# Minibinder variants against CspA_2

The target is the CspA_2 protein from Pseudomonadota.

Target sequence: MAMGTVKFYNATKGFGFITPDNGGAEVFVHVSAVKNSGLGELSEGQKVQYDLEKGVSEKDSAVNLKRVS

Starting binder sequence: SNHVLSEEEKIEVRDLAYDVLETAYELVEEGGDDFDPKFIISIARFLVDDVKNLSAEIAEDLKKLVNIIKAGDKNVRQKALDLMSKIKKKLEAQ

The two are predicted to dock like this:
Amino acid sequence: MAMGTVKFYNATKGFGFITPDNGGAEVFVHVSAVKNSGLGELSEGQKVQYDLEKGVSEKDSAVNLKRVS
Amino acid sequence: SNHVLSEEEKIEVRDLAYDVLETAYELVEEGGDDFDPKFIISIARFLVDDVKNLSAEIAEDLKKLVNIIKAGDKNVRQKALDLMSKIKKKLEAQ
């Protein structure tokens, strides 16, 4: 389980990116993961908790998001 | 790992890659000289992994994009925009 800040999110485009608190590359998040987490739309600057899940591309994506504030 | 994409998977990979790349293009274009190179590199690296089973050529072009941005020459913004435009056209042709 990791913590990060929403860097970019656009529900119409269907994705976003999260900047990890531990410093590393931004993490991709699909709109379906946001919806499946029961969250409303994310906002840039919003703090979230998330898990990493490998998809077809083997790159980690954010899932199981929880709002921190 | 490498695997053969179905025709439906190729369409999904291509369409997502195009939309993500277009977002990176817009961020660089709208940011002018103040665009965030670290974030654009992160997007480009995500795209390399996303498209590697769709097109090795496009994946290599995205790696070139990373290198151009890391070099940070005075013309970096225009070089990045030009390369992203070429990659978008290659994605459209997939």

All structures and binding outcomes here are computed predictions, and none has been measured experimentally.

## Asp50Leu/Lys52Arg

Both mutations lie in the binder's second helix, where Asp50 grazes target Ser57 and Lys52 brushes target Ser57 and Glu58. The pair is predicted to improve binding, and the variant becomes the current lead.

Neither new side chain holds a steady contact with the target, so the contacts do not explain the gain. Removing a negative charge near target Glu58 may help.

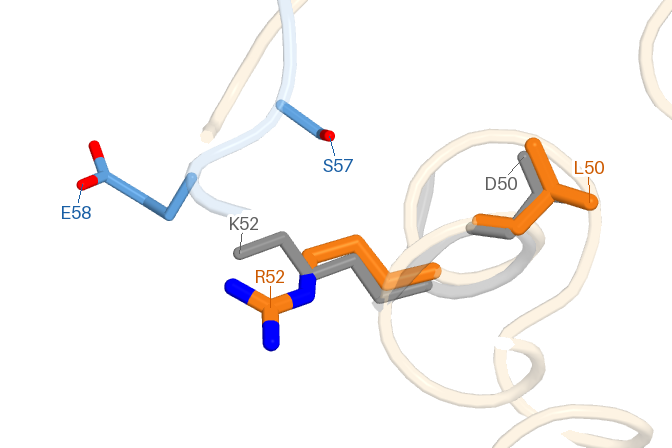
Asp50Leu/Lys52Arg beside target Ser57 and Glu58, with old side chains in gray, new ones in orange and target residues in blue. Throughout, dashed lines are the polar contacts of just the one model drawn; the text counts only contacts that most of the models share.

## Val20Leu/Ser42Met

Val20, in the first helix, rests against target Phe15 and Phe17, while Ser42, in the second, hydrogen-bonds to target Glu26. The modelled interaction gets much weaker, and the current lead stays.

Leu20 keeps target Phe15 but trades Phe17 for Phe28. Met42 lies against target Phe17 and Glu26 without the hydrogen bonds. Extra bulk on the aromatic surface and the missing hydroxyl could each contribute.

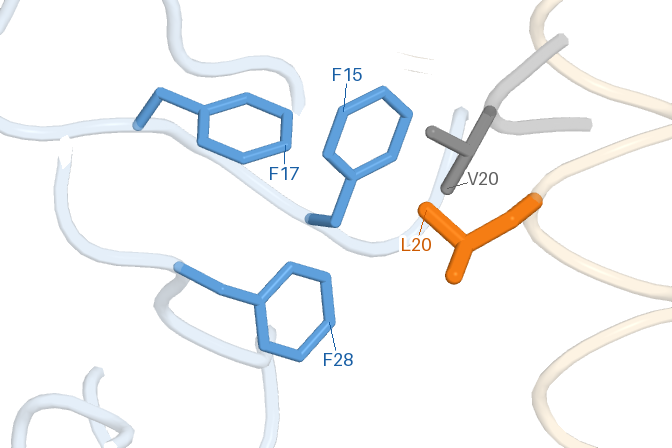
Val20Leu with target Phe15, Phe17 and Phe28.

## Phe39Leu/Phe46Leu

These phenylalanines sit on the same face of the second helix. Phe39 contacts target Lys7, Phe8, Phe17 and Glu26, and Phe46 contacts target Phe17, Phe28 and Lys59. Replacing both brings a large predicted loss.

Leu39 keeps the same partners, but Leu46 misses target Lys59, and binder Val20 loses target Phe17. Leucine is hydrophobic, yet it probably covers the target's exposed rings less well than a broad, flat phenyl group.

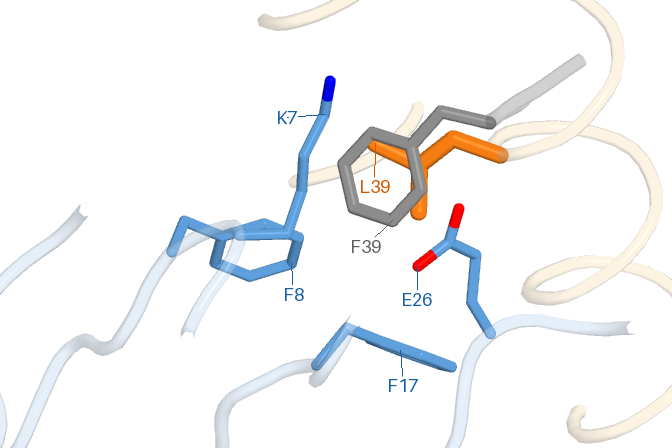
Phe39Leu among target Lys7, Phe8, Phe17 and Glu26.

## Pro37Lys/Asp49Gly

Pro37, at the start of the second helix, has no lasting target contact, and Asp49, farther along, lies against target Lys59. This variant is a better predicted binder and takes over as the current lead, carrying Leu50 and Arg52 with it.

Lys37 also stays clear of the target, and Gly49 only skims target Ser57 and Glu58. Binder Lys38, however, gains a salt bridge to target Glu26. In this lead, Leu50 also rests on target Ser57 and Arg52 pairs with target Glu58. Removing the proline may reposition Lys38, or glycine may let the target loop approach, but the two effects cannot be separated.

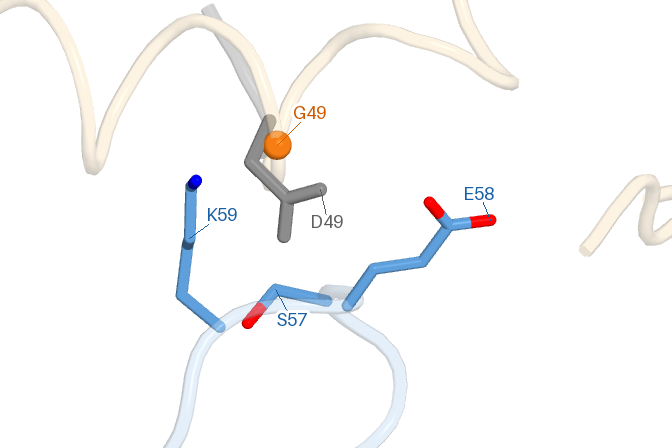
Asp49Gly next to target Ser57, Glu58 and Lys59.

## Ser1Glu/Leu16Asn

Ser1, at the binder's N-terminus, lightly touches target Glu58, and Leu16, in the first helix, sits against target Phe28. The variant ranks far lower than the current lead.

Glu1 remains marginal, Asn16 has no steady partner, and the salt bridge from binder Lys38 disappears. A short polar amide is poor cover for a phenyl ring, which makes position 16 the likelier cause, though Glu1 also puts like charges near each other.

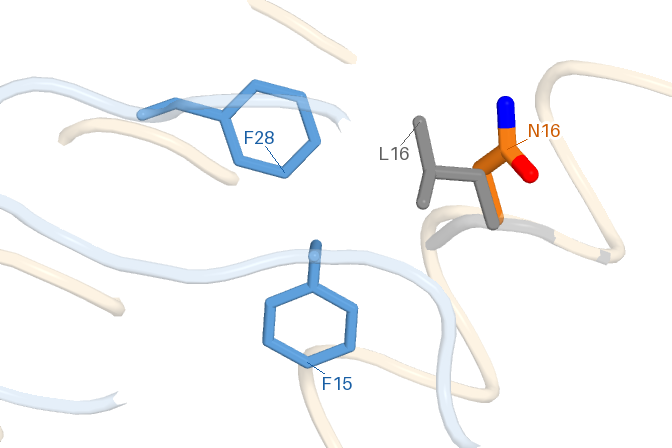
Leu16Asn with target Phe15 and Phe28.

## Asp36Thr/Phe46Asn

Asp36, in the loop before the second helix, forms a salt bridge with target Lys7. Phe46 covers target Phe17 and Phe28 in the current lead. Together, the mutations are predicted to impair binding severely.

Thr36 loses the salt bridge, and binder Lys38 loses its own. Asn46 touches target Phe17 and Lys59 and hydrogen-bonds to the backbone of target Glu26, but leaves Phe28. The new bond apparently cannot replace the lost charge pairs and ring packing.

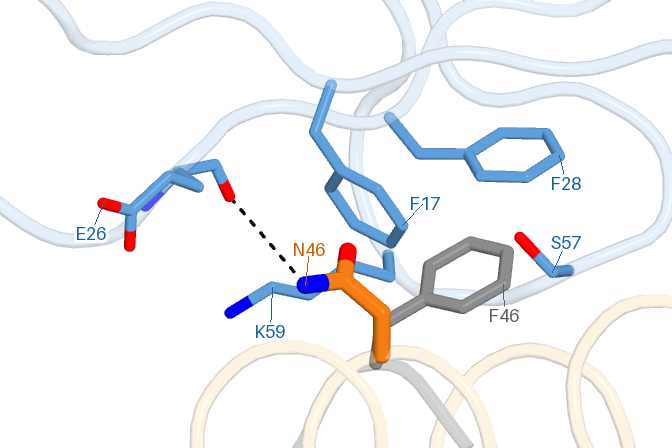
Phe46Asn with target Phe17, Glu26, Phe28, Ser57 and Lys59.

## Asp36Glu/Ile43Leu

Both mutations are conservative: Asp36 pairs with target Lys7, and Ile43, in the second helix, leans on target Phe17. The result is a poorer predicted binder.

Glu36 and Leu43 keep those contacts, but binder Lys38 parts from target Glu26 and binder Leu50 from target Ser57. A longer acid or a differently branched side chain may shift the helix enough to disturb its other contacts.

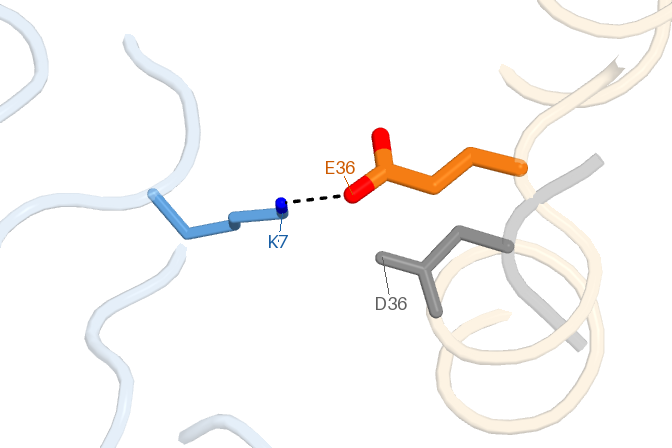
Asp36Glu beside target Lys7.

## Ser1His/Phe39Ala

Ser1 only grazes target Glu58, whereas Phe39 nestles among target Lys7, Phe8, Phe17 and Glu26. The predicted loss is large.

His1 makes no steady contact, and Ala39 just reaches target Lys7. Binder Ile43 picks up target Phe8, but binder Val20 loses Phe17, Thr23 loses Phe8, and Lys38 loses its salt bridge. These shifts suggest that the Phe39 ring both fills space and sets how the helices sit on the target.

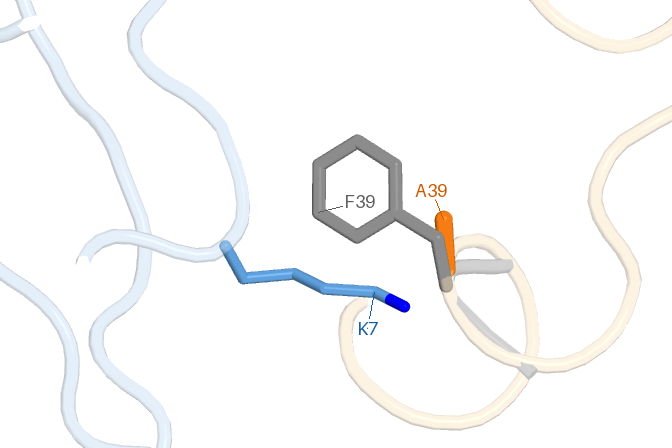
Phe39Ala near target Lys7, with the old binder laid onto the new pose.

## Val20Phe/Leu50Lys

Val20 meets target Phe15 and Phe17, and Leu50 rests on target Ser57. With both replaced, the variant ranks far lower.

The prediction yields no reliable arrangement of the complex, so new contacts cannot be assigned. A phenyl ring may be too large for the space valine occupies, but Lys50 could also be responsible.

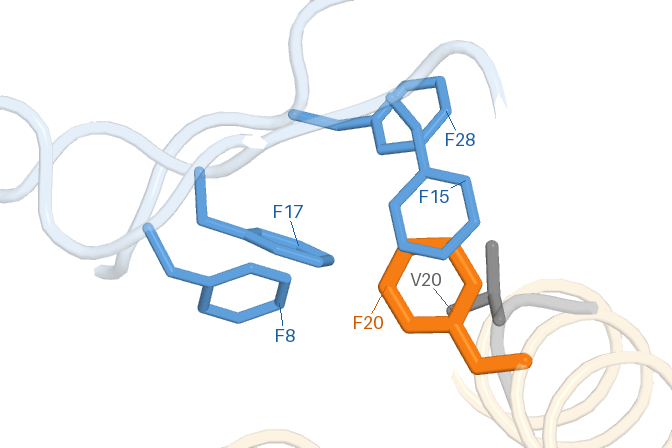
Val20Phe with target Phe8, Phe15, Phe17 and Phe28.

## Phe39Leu/Leu50Asn

Phe39 contacts target Lys7, Phe8, Phe17 and Glu26, while Leu50 lies against target Ser57. The modelled interaction gets weaker.

Leu39 again retains its partners, binder Val20 again loses target Phe17, and Asn50 only brushes target Ser57. Binder Leu27 and Ile43 gain target Phe8, and binder Thr23 hydrogen-bonds to target Lys13, without making up the difference. The loss is smaller than with Phe39Leu/Phe46Leu, hinting that the ring at 46 matters, although the two variants start from different leads.

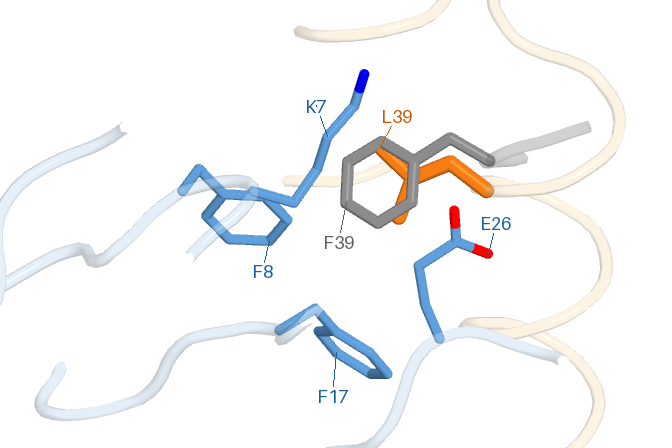
Phe39Leu surrounded by target Lys7, Phe8, Phe17 and Glu26.

## Val20Tyr/Phe46Gln

Val20 and Phe46 share target Phe17, with Val20 also touching Phe15 and Phe46 touching Phe28. This combination is a much poorer predicted binder.

Tyr20 moves onto target Phe17 and Phe28, while Gln46 contacts target Lys59 and hydrogen-bonds to the backbone of target Glu26. Binder Val13 and Asp19 gain target Val56 and Phe15, respectively, but binder Lys38 loses its salt bridge and Ser42 its packing against target Glu26. A ring supplied from the first helix does not seem to substitute for the one at 46.

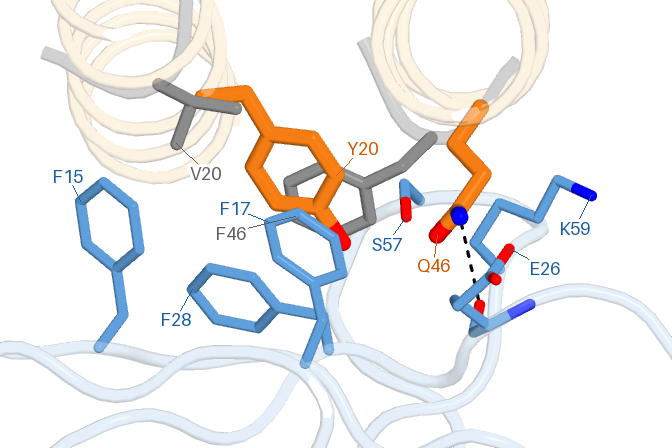
Val20Tyr/Phe46Gln with target Phe15, Phe17, Glu26, Phe28, Ser57 and Lys59.

## Val20Thr/Ser42Thr

Val20 sits on target Phe15 and Phe17, and Ser42 hydrogen-bonds to target Glu26. The two threonines are predicted to impair binding sharply.

Thr20 keeps only target Phe15. Thr42 preserves the hydrogen bond, and binder Leu50 gains target Val56, but the Lys38 salt bridge goes. Threonine at 20 puts a hydroxyl against a nonpolar surface, while at 42 its extra methyl group may crowd target Glu26.

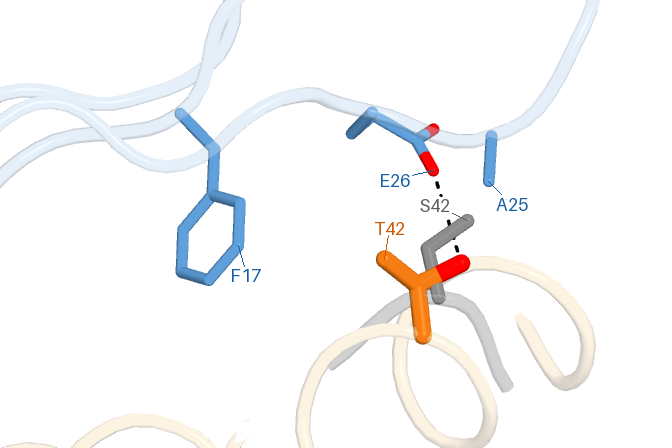
Ser42Thr beside target Phe17, Ala25 and Glu26.

## Ser42Leu/Phe46Asn

Ser42 bonds to target Glu26, and Phe46, a helical turn away, covers target Phe17 and Phe28. Swapping their polar and nonpolar characters makes the modelled interaction far weaker.

Leu42 touches target Phe17 and Glu26 but cannot hydrogen-bond through its side chain, and Asn46 gives up target Phe28 for Lys59. Binder Leu16 gains target His30, while Val20 loses target Phe17 and both Asp36 and Lys38 lose their salt bridges. The target seems to need the polar and nonpolar groups in their original places.

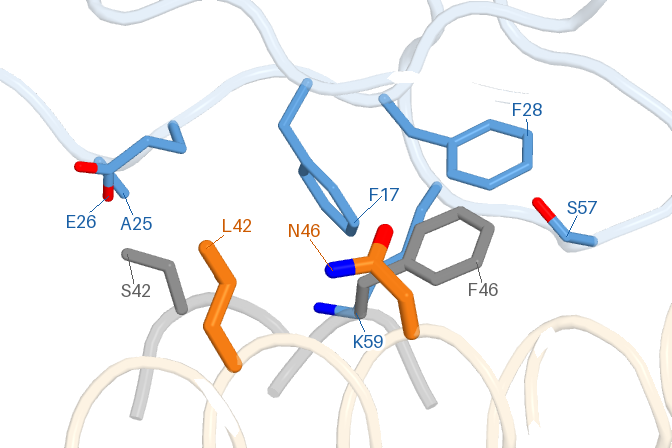
Ser42Leu/Phe46Asn with target Phe17, Ala25, Glu26, Phe28, Ser57 and Lys59.

## Arg45Lys/Phe46Tyr

Arg45, in the second helix, skims target Lys59, and its neighbor Phe46 lies on target Phe17 and Phe28. Predicted binding is essentially unchanged, so the current lead is kept.

Lys45 is as marginal as the arginine. Tyr46 keeps both target rings and adds target Ser57 and Lys59, while binder Val13 reaches target Val56. Retaining the aromatic ring probably preserves the fit, and the added contacts bring no evident benefit.

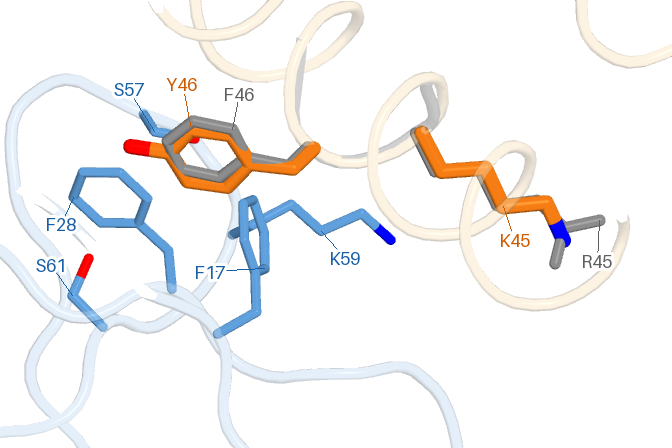
Arg45Lys/Phe46Tyr with target Phe17, Phe28, Ser57, Lys59 and Ser61.

## Val20Thr/Arg52Ile

Val20 contacts target Phe15 and Phe17, and Arg52 forms a salt bridge with target Glu58. The variant ranks lower.

This time Thr20 keeps only target Phe17, and Ile52 touches target Glu58 without a charge to pair with it. Binder Gly49 gains a backbone hydrogen bond to Glu58, and binder Val13 meets target Val56. Both Thr20 variants let go of a target ring, suggesting that valine's shape is not enough without its nonpolar character. The lost salt bridge may add to the cost.

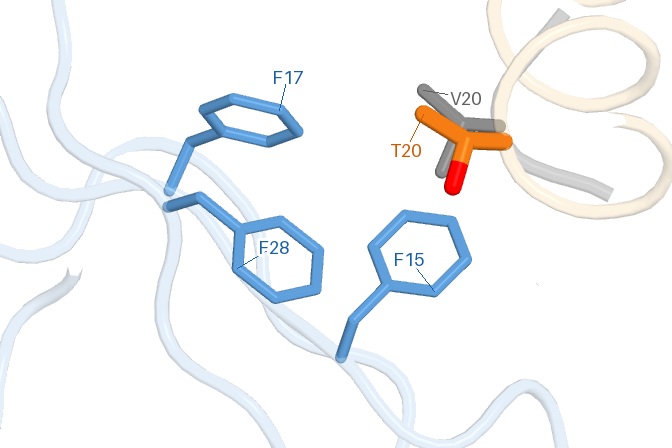
Val20Thr with target Phe15, Phe17 and Phe28.

## Lys38Glu/Phe46Tyr

Lys38 pairs with target Glu26, and Phe46 rests on target Phe17 and Phe28. The outcome is a predicted loss.

Glu38 has no steady contact, while Tyr46 holds both rings and adds target Lys59. Since Tyr46 is tolerated alongside Lys45, the charge reversal is the likelier cause: it removes a salt bridge and places an acid near target Glu26.

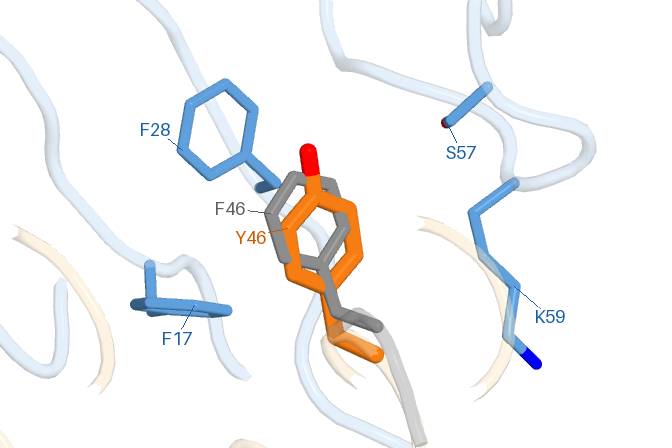
Phe46Tyr with target Phe17, Phe28, Ser57 and Lys59.

## Ser1Tyr/Phe46Met

Ser1 has only a glancing contact with target Glu58, while Phe46 spans target Phe17 and Phe28. The pair is predicted to impair binding.

Tyr1 finds no lasting partner, and Met46 keeps only target Phe28. A flexible, nonpolar chain probably replaces part of the ring's packing but does not bridge the target's phenylalanines.

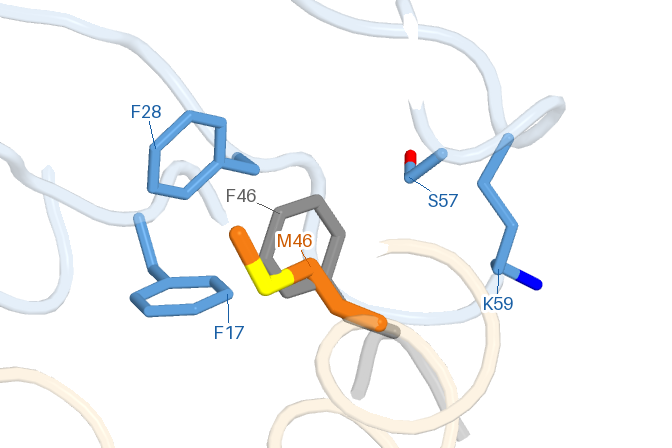
Phe46Met with target Phe17, Phe28, Ser57 and Lys59.

## Leu16Arg/Lys38Leu

Leu16 sits against target Phe28, and Lys38 forms its salt bridge with target Glu26. The modelled interaction gets weaker, and the current lead stands.

Arg16 still lies on target Phe28, as its long chain allows, and binder Glu9 gains target Val56. Leu38 makes no steady contact. The missing salt bridge is a plausible cause, though a charge at position 16 may also be unfavorable.

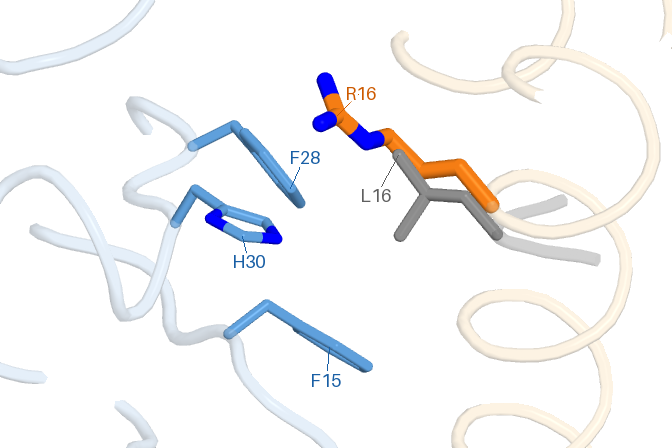
Leu16Arg with target Phe15, Phe28 and His30.

## The best design and what the target wants

The best design carries Pro37Lys/Asp49Gly/Asp50Leu/Lys52Arg. It is a far better predicted binder than the starting design, and its interface is modelled with confidence.

Final binder sequence: SNHVLSEEEKIEVRDLAYDVLETAYELVEEGGDDFDKKFIISIARFLVGLVRNLSAEIAEDLKKLVNIIKAGDKNVRQKALDLMSKIKKKLEAQ

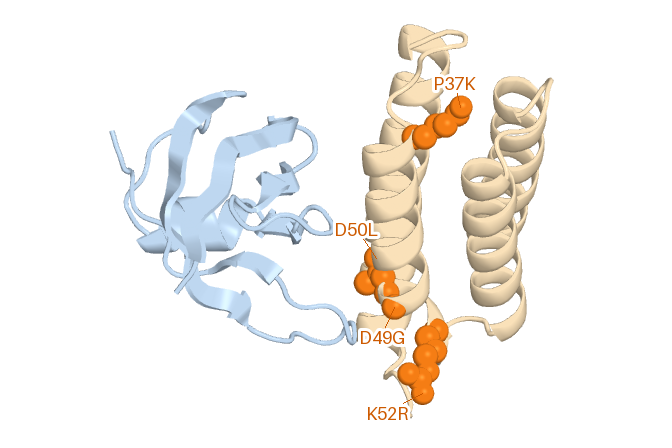
The whole final complex, with the target in pale blue, the binder in pale orange and side chains that differ from the start as orange spheres.

The predictions favor close nonpolar cover for the target's strand residues Phe8, Phe15, Phe17 and Phe28. On the binder, that means phenylalanine at 39, an aromatic ring at 46 (tyrosine appears tolerated), a small nonpolar valine at 20, and leucine at 16. Binder Thr23 and Ile43 complete this surface.

Around it, the predictions favor complementary polar groups. Binder Asp36 pairs with target Lys7, binder Glu26 with target Lys13, and binder Arg52 with target Glu58. Target Glu26 takes both a salt bridge from binder Lys38 and a hydrogen bond from the small Ser42. Binder Gly49 and Leu50 accompany a better predicted fit along the target's Ser57 to Lys59 loop.

The changes to avoid are removing the rings at 39 or 46, adding bulk or polarity at 20, placing a short polar residue at 16, enlarging 42, and giving up the salt bridges. Even conservative swaps can carry a predicted cost, and extra peripheral contacts do not appear to make up for a disturbed core. Because every variant carries two mutations, these preferences for individual positions remain inferences.